# Mutating a minibinder against a Penicillium DUF7587 protein

The target is a DUF7587 domain-containing protein from Penicillium, possibly one domain of it: MDLFDLATYEIPATLYRVQYAESVTKYDYDGGLEAQDHSTIYDEGEGLDNFINAVERHLSWDSENTIFISLFSDKTCAEDWMLERHLRFRSTDCALLEIDMTELLGFYVFHAQEIVDMFSLSIPEEAYSTIADEYLVVHHIPPSSIMSSQNVYDIEYGESSWASLGLSWQL

The starting minibinder has 63 residues: MTELEQDAKSILILLNRSGLPADEQIERAQEMMDEFPAYTDATASEIADLAKEGVRKGDEDAQ

Here is the predicted structure of the unmutated complex.
């Protein structure tokens, strides 16, 4: 089994990225999104095991030198995550980015739930609530794929699954 | 809209999206604000009170 066999073919046309000042992924209007580690490549041989370990660390929020950029398939879940970050840090720079995945043809995209299931990864309990909607892109997302940006103050009222974002408070 | 009112809007959105009944959202508003470390106790209570009024108004309008 090689790395390309792990990529998902069932990619939503639109995915969402939450950016805030503390994000390890860096966003630039002209440069797009760049992962914290935008250079490490897991090649053949033992590269598959190292890749799987990197996914596990990323999904465990052990974020030292992650090559991954997390995207969400559910806009409401992404909005709730942005609202939580805004309140927790009083950050006014929270932005919801809409990503056109049809502009990423030829990119390998990984569905977090599929990787967790295939390799029986051990991740924090809180992370299980988000991985069904979480997709991973390696290294960068080009600016041409970023269709829109919404500030946290532009979010409207609506139904949500806010408990699915791994928030720590009890209902 | 003031920054305080914007923060109250943010928590109100989370409360409305929780799926909880309105009376539980009102109880939850202060608990949620108490968990956010960026706010003084006084500011957290003021934001929670604004959010509770938003929950009450929304519940009244839905009657």
């Amino acid at each position: 089994m090689d790395l390309f066999d792990l990529a998902t073919y069932e990619i939503p046309a639109t995915l969402y990225r939450v950016q805030y000042a503390e994000s390890v992924t860096k966003y630039d209007y002209d440069g797009g999104l760049e992962a914290q580690d935008h250079s490490t490549i897991y090649d053949e041989g033992e590269g598959l095991d190292n890749f799987i370990n990197a996914v596990e660390r990323h999904l465990s929020w052990d974020s030292e030198n992650t090559i991954f950029i997390s995207l969400f398939s559910d806009k409401t879940c992404a909005e709730d995550w942005m609202l939580e970050r805004h309140l927790r840090f009083r950050s006014t720079d929270c932005a919801l980015l809409e990503i056109d995945m049809t502009e990423l043809l030829g990119f390998y995209v990984f569905h977090a739930q599929e990787i967790v299931d295939m390799f029986s990864l051990s991740i924090p309990e809180e992370a299980y609530s988000t991985i069904a909607d979480e997709y991973l892109v390696v290294h960068h997302i080009p600016p041409s794929s970023i269709m829109s940006s919404q500030n946290v103050y532009d979010i409207e009222y609506g139904e949500s699954s806010w408990a699915s974002l791994g928030l720590s408070w009890q209902l | 809209m003031t920054e305080l009112e914007q923060d109250a809007k943010s928590i109100l959105i989370l409360l409305n999206r929780s799926g909880l009944p309105a009376d539980e959202q009102i109880e939850r508003a202060q608990e949620m604000m108490d968990e956010f470390p960026a706010y003084t106790d006084a500011t957290a209570s003021e934001i929670a009170d604004l959010a509770k009024e938003g929950v009450r108004k929304g519940d009244e309008d839905a009657q």

The target site includes a helical stretch with acidic E79, D80 and E84, hydrophobic L83 and L87, and polar H86. Target loops add R90, Y153, Y157, L165 and W169, and another helical segment adds W162. All structures and effects described here come from computation, not from laboratory measurement.

## S18R and F36V

What follows from putting arginine in binder helix 1 and valine in a loop? The modelled interaction gets weaker. Neither the start nor this mutant docks reliably, so contacts cannot explain the loss or assign it to one mutation.

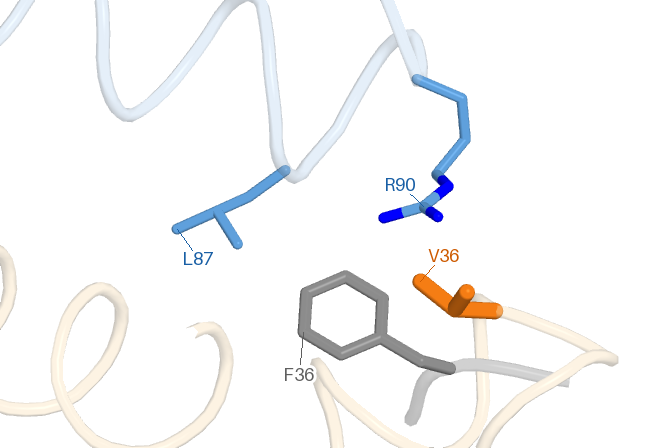
F36V near target L87 and R90, with the old binder overlaid on the new pose, the old side chain gray, the new one orange and target residues blue. Throughout, dashed lines are the polar contacts of just the one model drawn; the description keeps to bonds found in a majority of the models.

## L14R

Can arginine replace this helix 1 leucine? It weakens the modelled interaction relative to the start. Losing a hydrophobic side chain may be the cost, but the pose is too uncertain to tell.

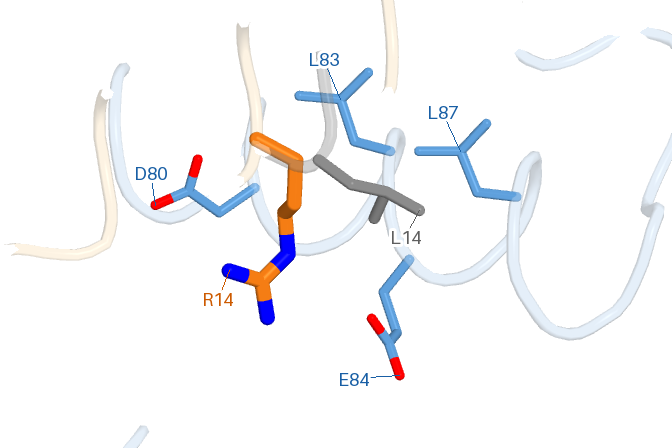
L14R near target D80, L83, E84 and L87, with the old binder overlaid on the new pose.

## S18I

How does isoleucine fare at binder position 18? The predicted interaction is again weaker than the start's. A small polar residue becomes branched and hydrophobic, but there is no trustworthy pose to interpret.

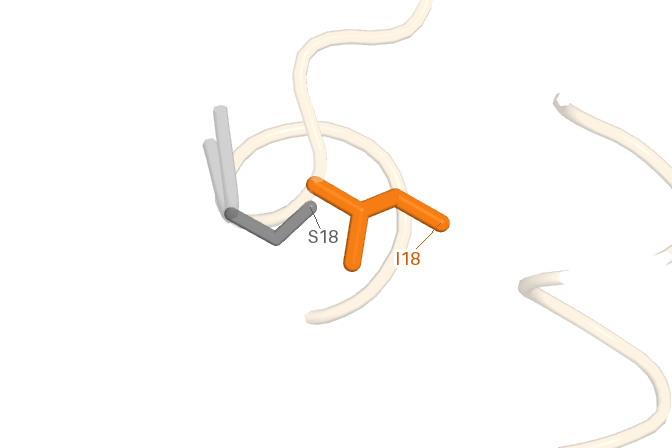
S18I, with the old binder overlaid on the new pose and no target residue near enough to draw.

## L14Y and R17P

What do tyrosine and proline do in helix 1? Together they weaken the modelled interaction, so the start remains the best design so far. Proline tends to break helices, a plausible cause, although the docking is unresolved and neither mutation is tested alone.

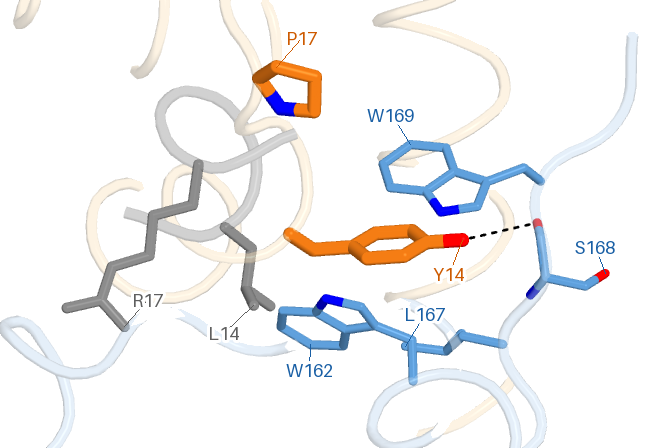
R17P and L14Y with target W162, L167, S168 and W169, the old binder overlaid on the new pose.

## T43E

What if a threonine in helix 3 becomes glutamate? The modelled interaction gets much stronger, and T43E is carried forward. The previously unplaced binder now has a well-defined pose, in which its E43 forms a salt bridge with target R90. Glutamate offers reach and negative charge that threonine lacks, which probably helps anchor the binder.

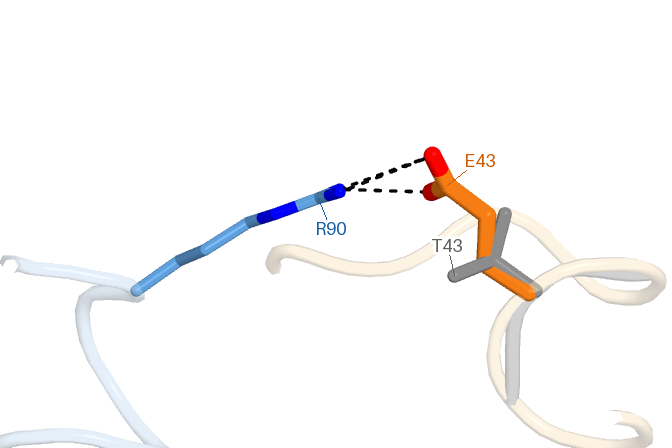
T43E beside target R90, with the old binder overlaid on the new pose.

## D61A

Does trimming an aspartate near the end of helix 3 matter? The predicted interaction is about the same, and the mutant is set aside. Binder D61 hydrogen-bonds to target S164, whereas alanine makes no lasting contact, so that bond appears dispensable.

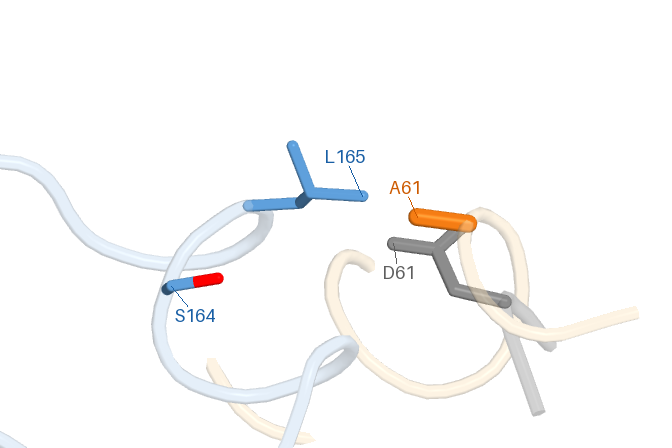
D61A with target S164 and L165.

## F36W

How does a larger ring do at loop position 36? The modelled interaction becomes weaker than in the best design so far. Both rings rest against target E84, L87 and R88, so the contacts leave the loss unexplained. Tryptophan may simply fit less comfortably.

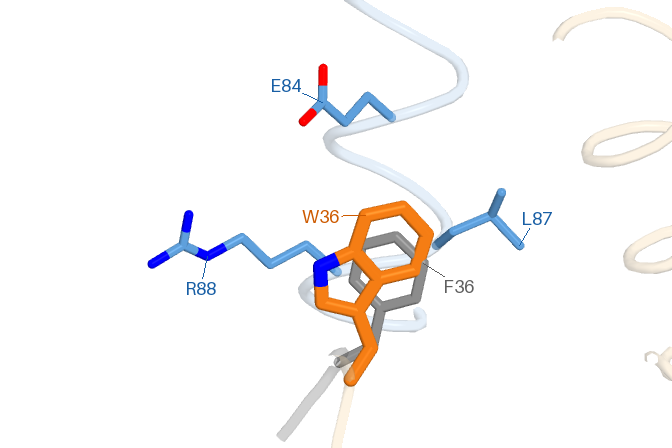
F36W with target E84, L87 and R88.

## E3I

What happens when an acid early in helix 1 turns hydrophobic? Predicted binding weakens. Binder E3 forms a salt bridge with target R90, while isoleucine only grazes target Y153. Binder E5 gains contact with target W169, and binder D61 loses its hydrogen bond. Since that bond seems expendable, the missing charge pair is the likelier cause.

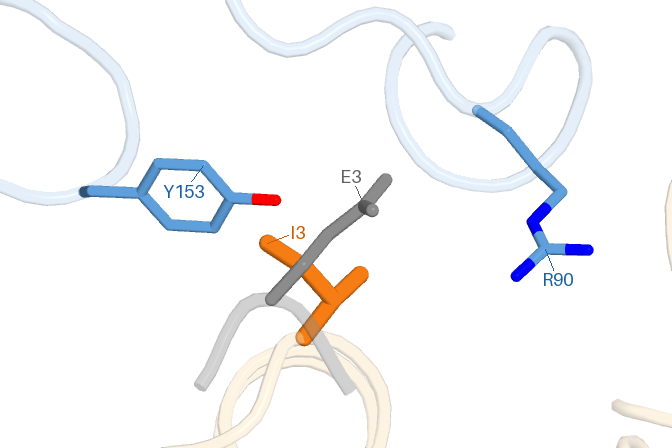
E3I with target R90 and Y153.

## I13K

Can lysine stand in for this helix 1 isoleucine? The result is a weaker modelled interaction. Isoleucine lies against target L83 and Y157, and lysine keeps only Y157. The binder also shifts, losing contacts from its M1, S10 and D61 to target W169, L87 and S164, respectively. A charge probably suits this hydrophobic patch poorly.

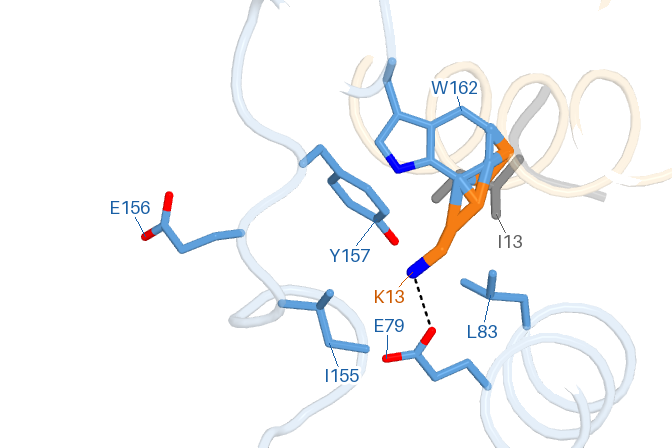
I13K with target E79, L83, I155, E156, Y157 and W162.

## E53H and K57R

What do histidine and arginine bring to helix 3? The computed interaction hardly changes, and neither is kept. Binder position 53 has no stable contact either way, and arginine loses lysine's faint touch on target S164, L165 and G166. Binder D61's hydrogen bond also disappears, apparently at little cost.

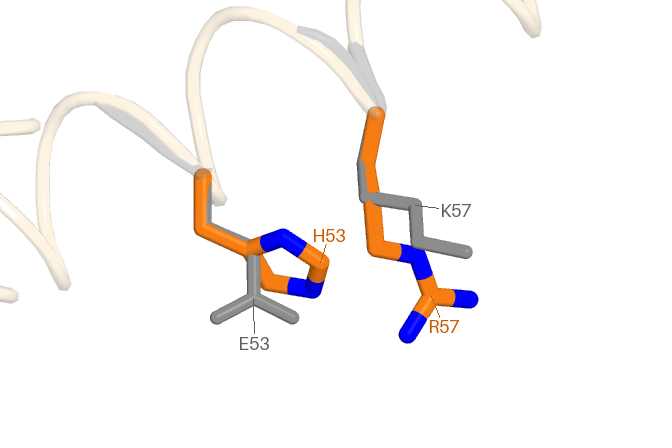
K57R and E53H, with the old binder overlaid on the new pose and no target residue near enough to draw.

## K57E

What about reversing the charge at binder position 57? The modelled interaction holds roughly steady, and lysine stays. Glutamate finds no lasting partner, the pose moves, and binder M1 and D61 lose their contacts with target W169 and S164. Lysine's glancing contacts seem to contribute little here.

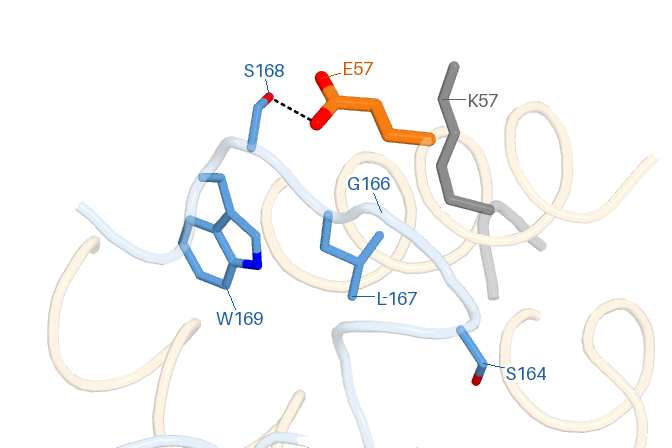
K57E with target S164, G166, L167, S168 and W169.

## F36Y and G58L

How do a loop tyrosine and a helix 3 leucine fare together? They strengthen the modelled interaction, and both join T43E in the best design so far.

Where glycine only brushes target L165, binder L58 nestles against W162 and L165, plausibly burying more hydrophobic surface. Binder Y36 keeps phenylalanine's contacts with target L87 and R88, though not E84. Binder E5 and L50 now reach target W169, while binder D61 loses its hydrogen bond. Neither mutation is isolated, so the credit belongs to the pair.

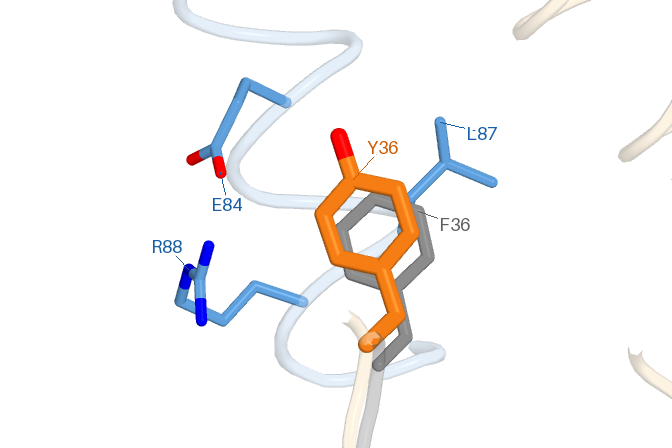
F36Y with target E84, L87 and R88.

## R17K and Y39L

What comes of lysine in helix 1 and leucine in the loop? The modelled interaction gets far weaker, and the binder no longer docks reliably. Beforehand, binder R17 touches target T76 and forms salt bridges with E79 and D80, while binder Y39 lies on target L87 and R90. Lysine may span two acids less well than arginine, and leucine lacks tyrosine's flat ring and hydroxyl. Either mutation, or both, could be responsible.

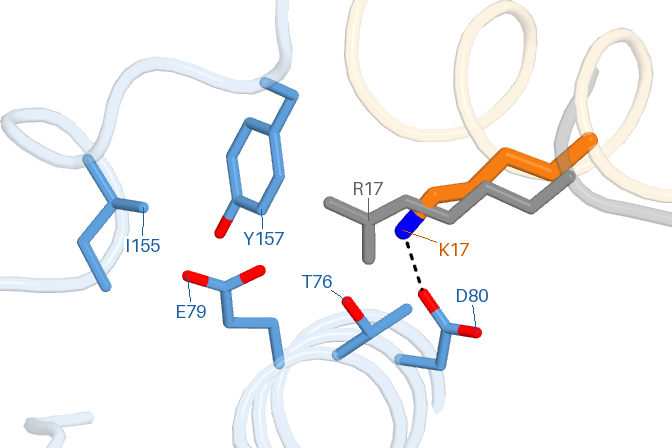
R17K with target T76, E79, D80, I155 and Y157.

## A8E

What does glutamate do at position 8 in helix 1? Predicted binding is essentially unchanged, so alanine remains. Both residues contact target W169. Binder D7 trades target L87 and Y153 for a salt bridge with R90, binder R17 gains a hydrogen bond to the target's E156 backbone, and binder E5 leaves W169. These gains and losses may cancel.

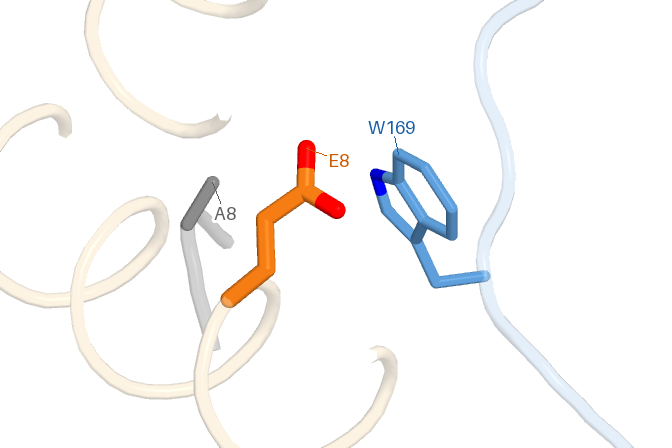
A8E beside target W169.

## D7L and D61A

What if aspartates in helices 1 and 3 both become nonpolar? A much stronger modelled interaction results, and both mutations are kept.

Binder D7 hydrogen-bonds to target H86 and Y153 and touches L87, whereas leucine fits against H86, L87 and R90. Binder position 61 stays marginal, skimming target L165 instead of S161. Binder Q6 now hydrogen-bonds to target Y153, binder K9 meets target E159, binder M1 moves from target W169 to L171, and binder R17 loses its packing against target T76.

Because D61A alone is neutral in an earlier design, D7L probably drives the gain, perhaps by covering target L87 with a hydrophobic group instead of a charge.

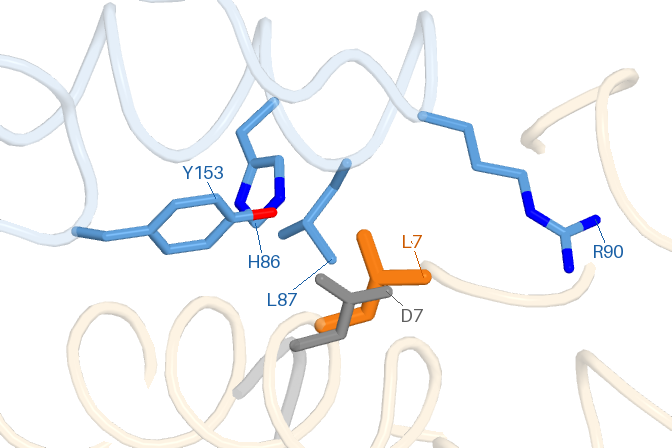
D7L with target H86, L87, R90 and Y153.

## L58W

How does tryptophan compare with leucine at this helix 3 position? The modelled interaction gets weaker, and leucine stays. Tryptophan retains target W162 and L165 and adds S161. Binder M1, E3 and S10 gain packing, but binder Q6, I13 and L14 lose contacts with target Y153, W162 and E84, respectively. The bulky ring may disturb the seating of helix 1.

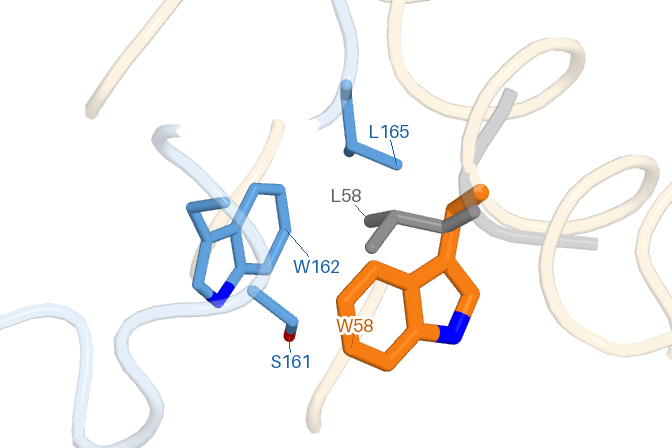
L58W with target S161, W162 and L165.

## The design with D7L, F36Y, T43E, G58L and D61A

The best design overall has a far stronger modelled interaction than the start: MTELEQLAKSILILLNRSGLPADEQIERAQEMMDEYPAYTDAEASEIADLAKEGVRKLDEAAQ

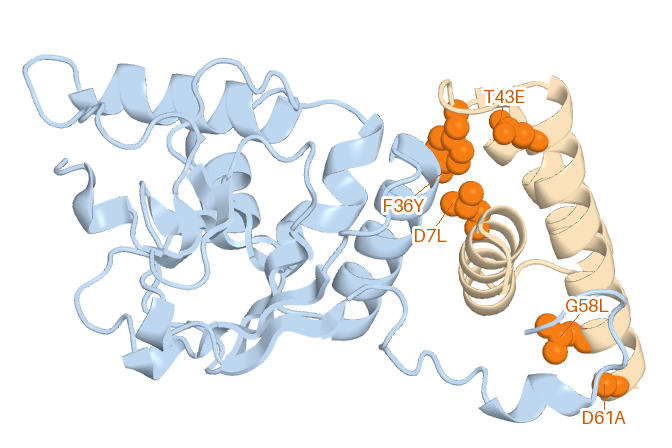
The whole final complex, with the target pale blue, the binder pale orange and side chains that differ from the start as orange spheres.

## What this target wants

The predictions favor a hydrophobic face flanked by matched charges. Binder L7, I11, I13 and L14 cover the patch around target L83 and L87. Glutamates at binder positions 3 and 43 pair with target R90, and binder R17 pairs with target E79 and D80.

Binder tyrosines 36 and 39 lie across target L87, R88 and R90, while binder leucines 12, 50 and 58 meet the region of target W162, L165 and W169, although their separate contributions are unresolved. Binder positions 8, 53, 57 and 61 tolerate the substitutions tried.

The models argue against lysine at binder position 13, arginine at 14, isoleucine at 3 or 18, tryptophan at 36 or 58, and probably aspartate at 7. They strongly disfavor combining R17K with Y39L.